# Fitting a minibinder to a YbaK domain, side chain by side chain

How can one small protein cover greasy side chains, accommodate charged ones and satisfy exposed backbone, all on the same surface? That is the problem posed by this site on a YbaK/aminoacyl-tRNA synthetase-associated domain-containing protein from Bacillota. None of the binders here has been made or assayed, so all structures and binding effects are predictions.

The target sequence: MGHIKSILQENRIPFDILYHENPIRTAQEGADFFGIEIGQTAPTLILKSDKGYFAIIVSGGRGRVNLEKLSEILGCNQLKMAPPKEVQKITGYTVGSVPLVGLSLPCIIDKELFRYPFIYGGTGEPTSTLKIPPHALEQLNQVVAFLN

The starting minibinder, 94 residues long: MIRIKKLPGNAFYIEIIKEGVHVYGIIHVKDGKVYADLYVVKDGVPDIYHLADLSKDEFRKKLKEILEEHGFELSEESLLLIADEEVEEYVEEN

A model of the two together, with the target as the first chain:
């Protein structure tokens, strides 16, 4: 957590770290707890391909992701959701808690997130939530593609 | 294949791979209620489901419906292992 906080401060990103005693593990739990639209939640998922791993930050309001089209854009094959053991090994984080920033992975961002002045996502810990403006995702991650 | 692994805080990872369908999910059981993010991938296109505030019976029934919509079915025995708070780790290979 200190690492993510340092990154945000060094880049002068307005942010809040919201602590909650009970873990939040799913998008709807976050939406309910903070009184926000589910689309304002931003889960970070890890994808696996023949060319390595990607982070994808998806609006909680998105119902479908076309991985075949995404693989064409990325120039890779066999794009799929990474298994949890691989997520932990590659990122150091447990599935459901992968942070919005501070990963050393190429990143795909869901354009739906830009509808909001702030989004809510992972910190690396299930008992805290990061609230940041969506432009911070572009500023602080290695962005290689967008979901439209 | 079915894989279930308990995570800290009474949460569970599930993975189900069967008949060309891959289900990935996070399940959180709190105060007797089930919350889940499910990603059901068929033909490279994940359908995303956010389930909330369900009893275990309601969750298993909804999961069964989701799987049937994608062309396959789990046994009732397998469904009962999902969101079972006493399951620490379970792997079923085909």
């Amino acid at each position: 957590m200190g690492h993510i906080k340092s990154i945000l401060q060094e880049n002068r990103i307005p942010f809040d770290i919201l602590y909650h005693e009970n873990p939040i593990r799913t998008a709807q739990e976050g939406a309910d707890f903070f009184g926000i639209e589910i689309g304002q939640t931003a889960p970070t998922l890890i994808l696996k391909s023949d060319k390595g791993y990607f982070a994808i930050i998806v609006s909680g309001g998105r119902g479908r992701v076309n991985l075949e089209k995404l693989s064409e854009i990325l120039g890779c094959n066999q794009l799929k959701m990474a298994p949890p053991k691989e997520v932990q090994k590659i990122t150091g984080y447990t599935v459901g808690s992968v942070p919005l920033v501070g990963l050393s992975l190429p990143c795909i961002i869901d354009k739906e997130l830009f509808r909001y002045p702030f989004i809510y996502g992972g910190t690396g810990e299930p008992t805290s939530t990061l609230k940041i403006p969506p432009h911070a995702l572009e500023q602080l991650n290695q962005v290689v593609a967008f979901l439209n | 294949m079915i894989r279930i692994k308990k995570l800290p805080g009474n949460a569970f990872y599930i993975e189900i791979i069967k008949e060309g369908v891959h289900v990935y999910g996070i399940i959180h059981v709190k105060d007797g209620k089930v919350y889940a993010d499910l990603y059901v991938v068929k033909d490279g296109v994940p359908d995303i489901y956010h389930l909330a505030d369900l009893s275990k019976d309601e969750f298993r029934k909804k999961l069964k419906e989701i799987l049937e919509e994608h062309g396959f079915e789990l046994s009732e025995e397998s469904l009962l292992l999902i969101a079972d708070e006493e399951v620490e780790e379970y792997v079923e290979e085909n």

Each variant changes one binder residue and is compared with the parent sequence, the best design up to that point.

## 1. Tyr24 to Val

Changing Tyr24 to Val is predicted to weaken binding, so the start remains the parent sequence. The tyrosine, on the binder's third strand, lies against the target's Met81 and Pro84. Valine has less reach, which may matter among these neighbors, but the variant cannot be placed reliably enough to tell.

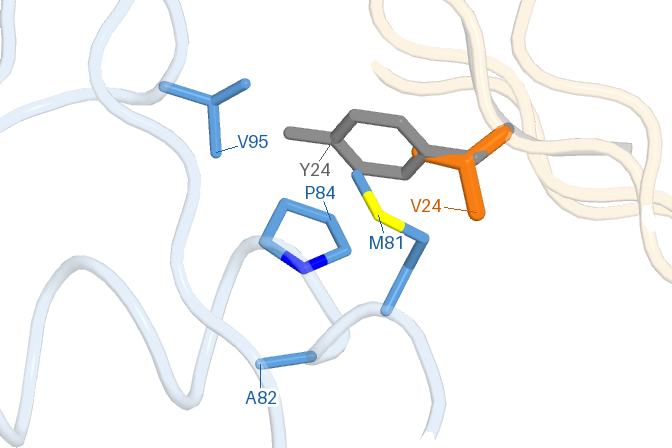
Tyr24 to Val, with the old side chain in gray, the new one in orange, and target residues including Met81 and Pro84 in blue. The close-ups each come from a single predicted structure, whose polar contacts are dashed; the text goes by what most predictions agree on, which may be fewer bonds.

## 2. His28 to Ile

With His28 changed to Ile, predicted affinity falls sharply. This third-strand histidine touches the target's Pro23 and Arg25 and hydrogen bonds to its Glu29. A branched hydrocarbon cannot make that bond and probably suits such polar surroundings poorly, though no dependable model of the complex emerges.

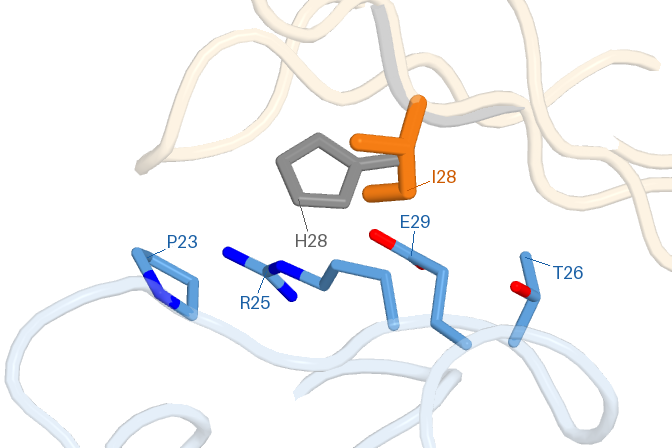
His28 to Ile, overlaid on the earlier design's pose, beside target Pro23, Arg25 and Glu29.

## 3. Ile26 to Phe

Ile26 to Phe ranks far lower. The isoleucine, also on the third strand, rests against the target's Val95. Phenylalanine is hydrophobic too, so its size or shape is the likely problem, but how this variant would sit is uncertain.

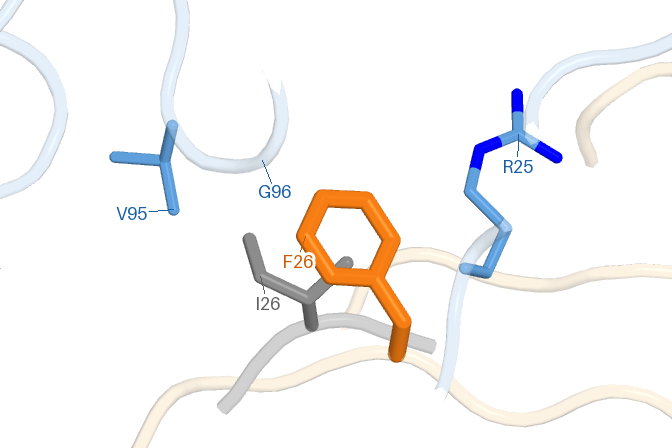
Ile26 to Phe near target Arg25, Val95 and Gly96.

## 4. Tyr13 to Val

Tyr13 to Val is predicted to strengthen binding greatly, and this variant becomes the parent sequence. From the second strand, tyrosine meets the target's Pro84, while valine touches both Pro84 and Val95. A compact side chain plausibly settles into this nonpolar patch more easily than a long aromatic one.

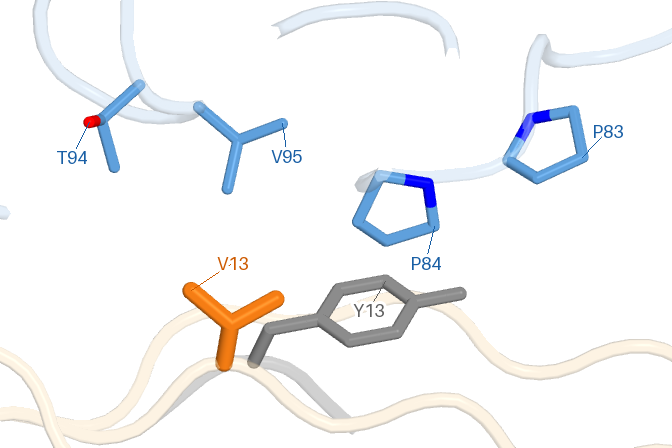
Tyr13 to Val among target Pro83, Pro84, Thr94 and Val95.

## 5. His28 to Gln

His28 to Gln is inferior by the score. Glutamine still touches the target's Glu29, but loses the hydrogen bond to it and the contacts with Pro23 and Arg25. Binder Leu7 also leaves target Thr94. Polarity alone seems insufficient to replace the histidine.

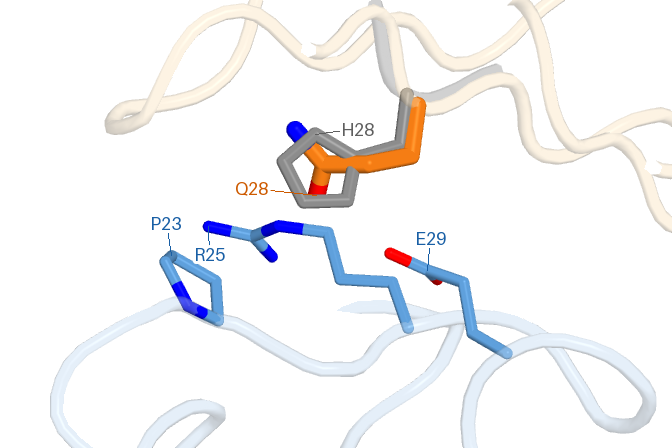
His28 to Gln facing target Pro23, Arg25 and Glu29.

## 6. Ile48 to Glu

Predicted affinity decreases steeply on changing Ile48 to Glu. This fifth-strand residue pairs its backbone with the target's Gly63. Glutamate keeps that link and adds a side-chain hydrogen bond to the same glycine, but binder Pro46 loses its backbone bond to target Val65, and binder Leu7 parts from target Thr94. Partly burying a charge here may cost more than the new bond repays.

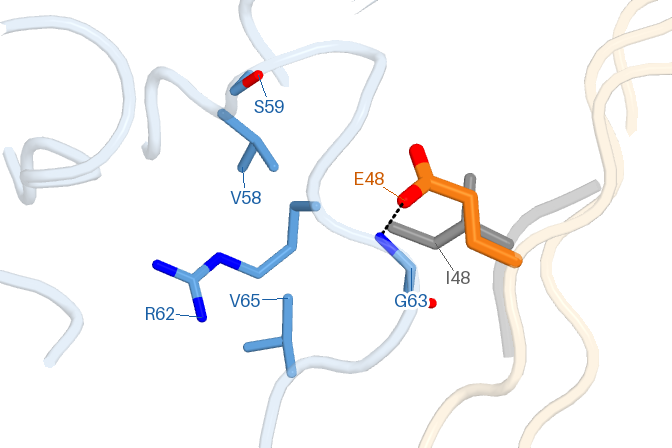
Ile48 to Glu alongside target Arg62, Gly63 and Val65.

## 7. His28 to Lys

His28 to Lys ranks far below the parent sequence. Lysine forms a salt bridge with the target's Glu29 and hydrogen bonds to its Asn22 and the backbone of Pro23. However, the binder's Lys30 loses its own bridge to Glu29. The new lysine may simply displace an existing partner while crowding positive charge near target Arg25.

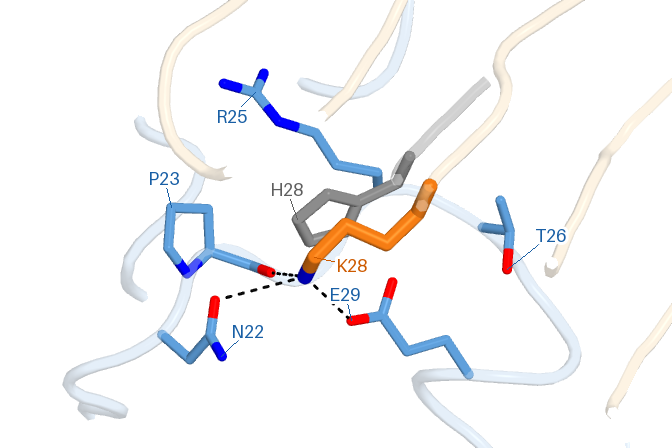
His28 to Lys with target Asn22, Pro23, Arg25 and Glu29.

## 8. Glu15 to Leu

Glu15 to Leu leaves predicted affinity about the same and is not kept. The second-strand glutamate touches the target's Pro84, whereas leucine finds no lasting partner. Binder Tyr24 gains a hydrogen bond to the backbone of target Met81, perhaps offsetting a small loss.

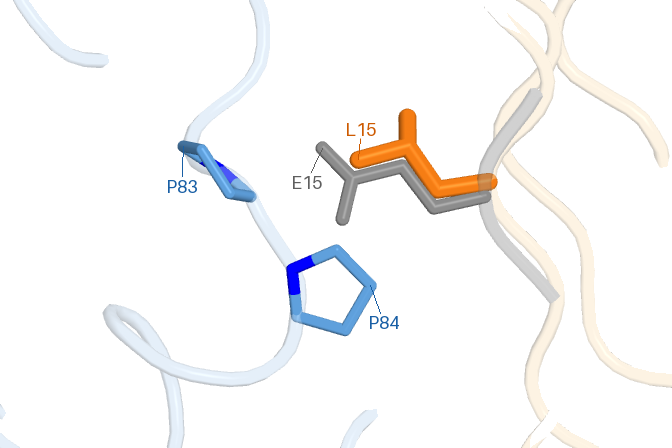
Glu15 to Leu next to target Pro83 and Pro84.

## 9. Asp43 to Asn

Asp43 to Asn ranks about level with the parent sequence, which stays in place. Neither side chain consistently reaches the target from this binder loop, which probably explains why removing the charge matters so little.

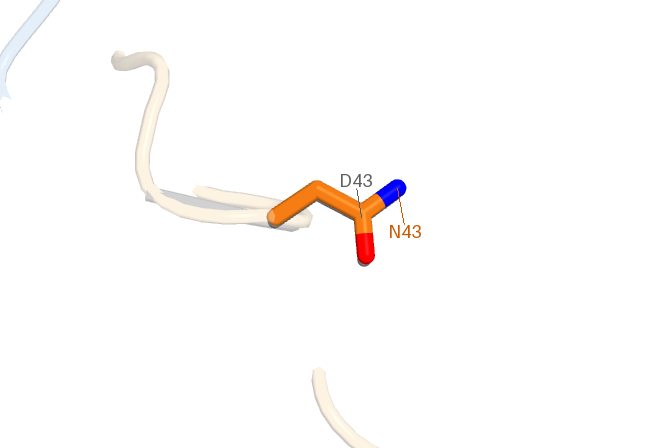
Asp43 to Asn, with no target residue near enough to draw.

## 10. Ala11 to Gln

Ala11 to Gln is predicted to weaken binding substantially. The second-strand alanine sits against the target's Arg25, and glutamine adds a hydrogen bond to that arginine. Yet the backbone of binder Pro8 loses its bond to Arg25, and binder Leu7 and His28 lose contact with target Thr94 and Pro23, respectively. The longer side chain appears to disrupt a close fit.

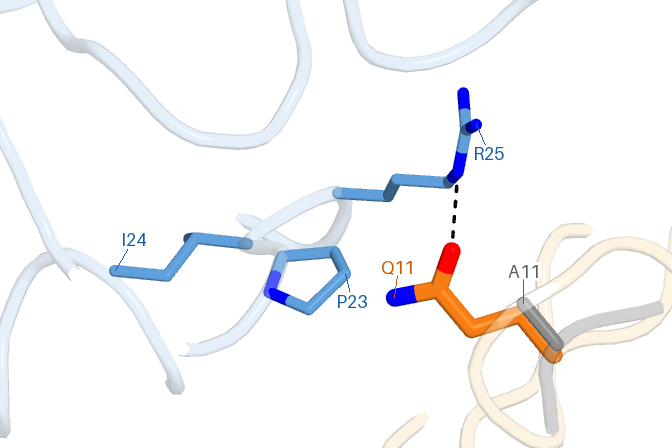
Ala11 to Gln beside target Pro23, Ile24 and Arg25.

## 11. Tyr24 to Val

On the current parent sequence, Tyr24 to Val makes predicted affinity rise, and the change is carried forward. Valine retains the target's Met81 and Pro84 while giving up Pro83. Binder His22 now reaches Met81, although binder Leu7 and Ile26 lose target Thr94 and Arg25, respectively.

The same change ranked lower in variant 1, and the only difference is Val13 in place of the binder's Tyr13. Both positions face target Pro84, so a short residue at 24 may be able to approach closely only once the bulky neighbor is gone.

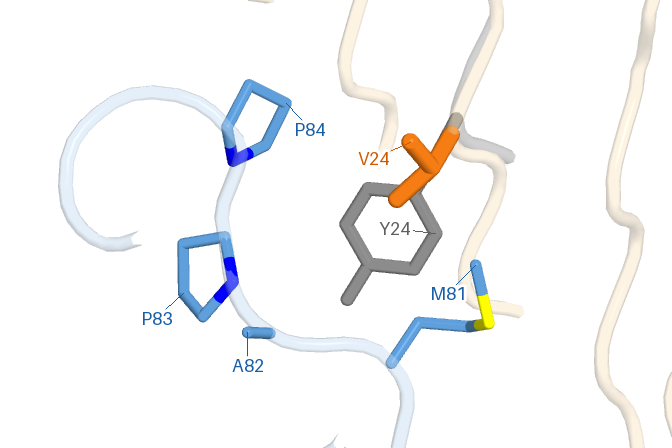
Tyr24 to Val against target Met81, Ala82, Pro83 and Pro84.

## 12. Ala36 to Glu

Ala36 to Glu is far inferior by the score. This fourth-strand alanine only grazes the target's Thr26, and the variant has no trustworthy bound arrangement, so contacts cannot explain the drop. A large charged group might disturb either the interface or the binder's own fold.

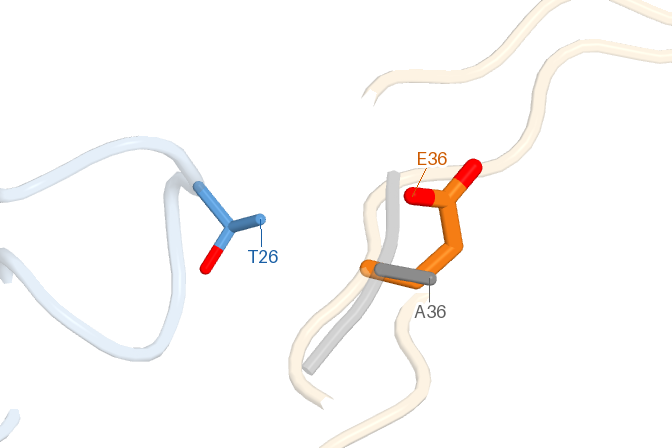
Ala36 to Glu, superimposed on the earlier design's pose, near target Thr26.

## 13. His50 to Phe

Predicted affinity falls when His50 changes to Phe. On the fifth strand, histidine touches the target's Ile38 and hydrogen bonds to the backbone of its Gly60. Phenylalanine lies against target Ala27, Ile38 and Gly60 but cannot form that bond, suggesting that the polar link outweighs broader packing.

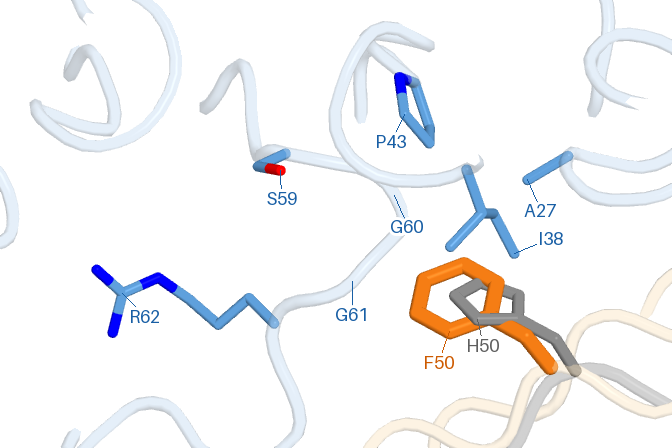
His50 to Phe amid target Ala27, Ile38 and Gly60.

## 14. Pro46 to Leu

With Pro46 changed to Leu, predicted affinity increases, giving a new parent sequence. Leucine preserves this fifth-strand position's backbone bond to target Val65 and its packing with Val65 and Leu67, and extends to Met81. Nearby, binder Val41 meets target Leu67, and binder Gly44 gains a backbone bond to target Glu68. Leucine probably fills the hydrophobic patch better, and removing proline's ring may let the adjacent loop settle.

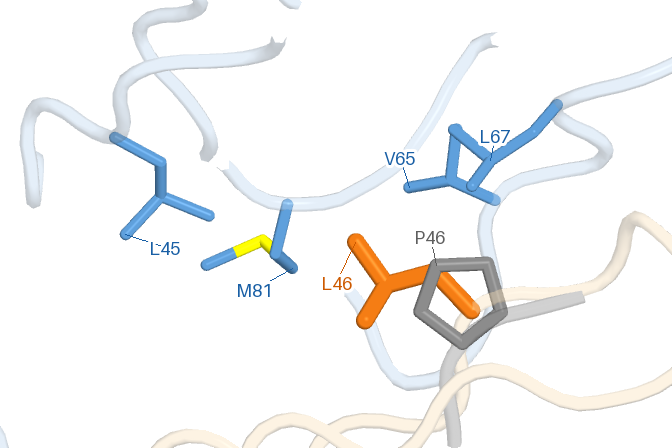
Pro46 to Leu among target Leu45, Val65, Leu67 and Met81.

## 15. His28 to Asp

His28 to Asp ranks about the same, so histidine stays. Aspartate touches the target's Arg25 and Glu29, but loses the hydrogen bond and puts a like charge beside Glu29. Attraction to Arg25, along with a new bond from binder Lys30 to the backbone of target Pro23, may compensate. The parent sequence has also changed since the earlier substitutions here, which limits comparison.

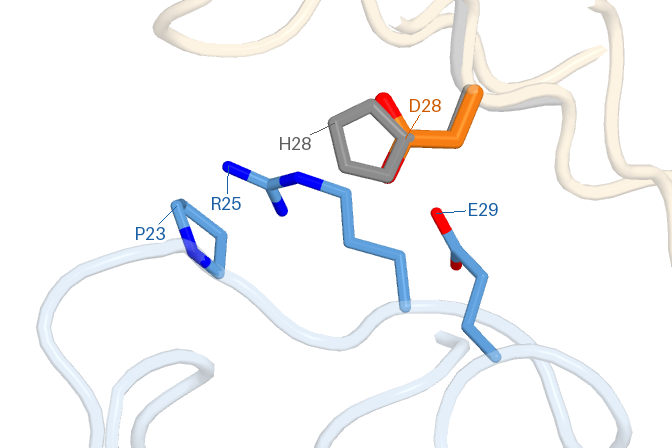
His28 to Asp opposite target Pro23, Arg25 and Glu29.

## 16. Asp47 to Ile

Predicted affinity holds roughly steady with Asp47 to Ile, and the change is set aside. On the fifth strand, a salt bridge to the target's Arg64 gives way to packing against the same residue. Arginine offers both a charged tip and a hydrocarbon stem, and either seems serviceable here.

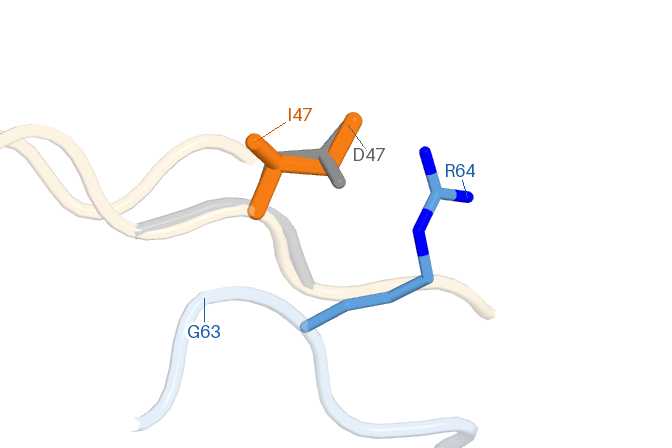
Asp47 to Ile by target Gly63 and Arg64.

## 17. Ala52 to Met

Ala52 to Met is comparable by the score and is not adopted. Both side chains touch the target's Gln28 from the fifth strand. Methionine's length finds no additional partner, and binder His50 loses contact with target Ala27.

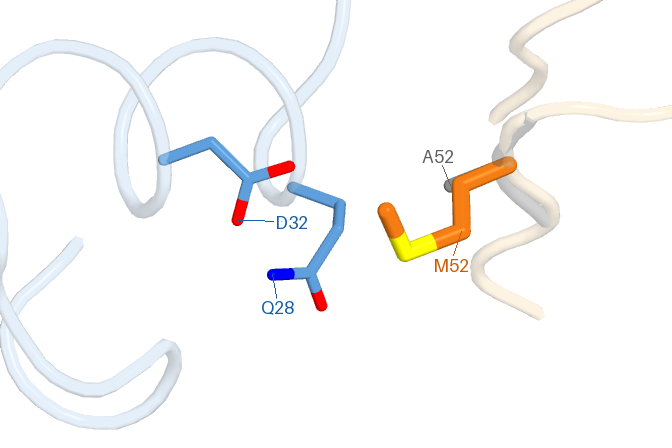
Ala52 to Met near target Gln28 and Asp32.

## 18. Glu15 to Ala

Glu15 to Ala has little effect on predicted binding, so the parent sequence stands. Glutamate here touches the target's Pro83 and Pro84, and alanine keeps only Pro84. Together with the leucine result, this suggests that the carboxylate contributes little.

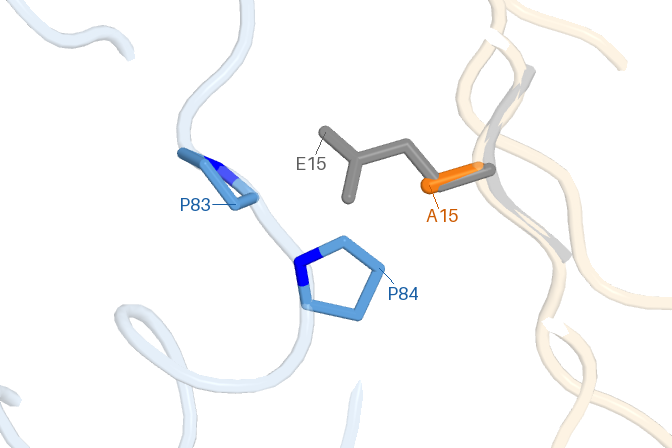
Glu15 to Ala beside target Pro83 and Pro84.

## What this target wants from a binder

The best design overall is variant 14, which combines Tyr13 to Val, Tyr24 to Val and Pro46 to Leu. It ranks far higher than the start, and its interface is modelled with confidence.

Its sequence: MIRIKKLPGNAFVIEIIKEGVHVVGIIHVKDGKVYADLYVVKDGVLDIYHLADLSKDEFRKKLKEILEEHGFELSEESLLLIADEEVEEYVEEN

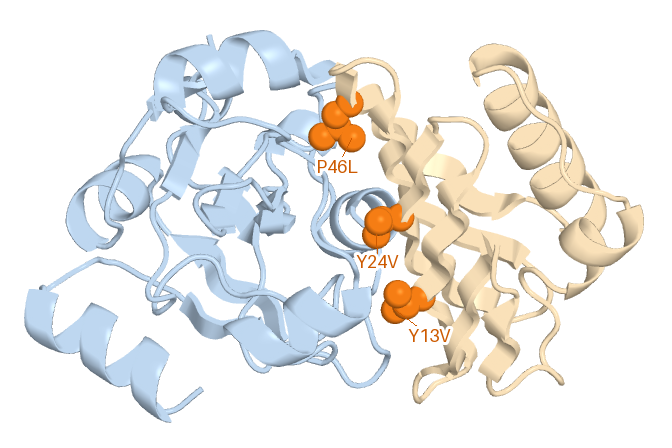
The final complex, with the target in pale blue, the binder in pale orange, and side chains that differ from the start as orange spheres.

The predictions favor aliphatic side chains of well-matched size over the target's nonpolar surface. Binder Val13 and Val24 meet target Pro84, binder Ile26 meets target Val95, and binder Leu46 spans target Val65, Leu67 and Met81. The aromatics tried at binder positions 13 and 26 rank far lower, and valine at 24 helps with Val13 but hurts with Tyr13.

They also favor keeping the polar framework intact. Binder Gly44, Leu46 and Ile48 pair with the target's backbone between Gly63 and Glu68, and binder His50 bonds to target Gly60. Around target Arg25 and Glu29, the preferred binder has a small Ala11, a salt bridge from Lys30, and histidine at 28, where only aspartate proves comparable among the replacements tried.

Binder positions 15, 43, 47 and 52 tolerate the changes sampled. The predictions argue against glutamate at 36 or 48, glutamine at 11, phenylalanine at 50, and isoleucine, glutamine or lysine at 28. More broadly, they discourage adding a hydrogen bond or salt bridge at the expense of one that a neighbor already makes.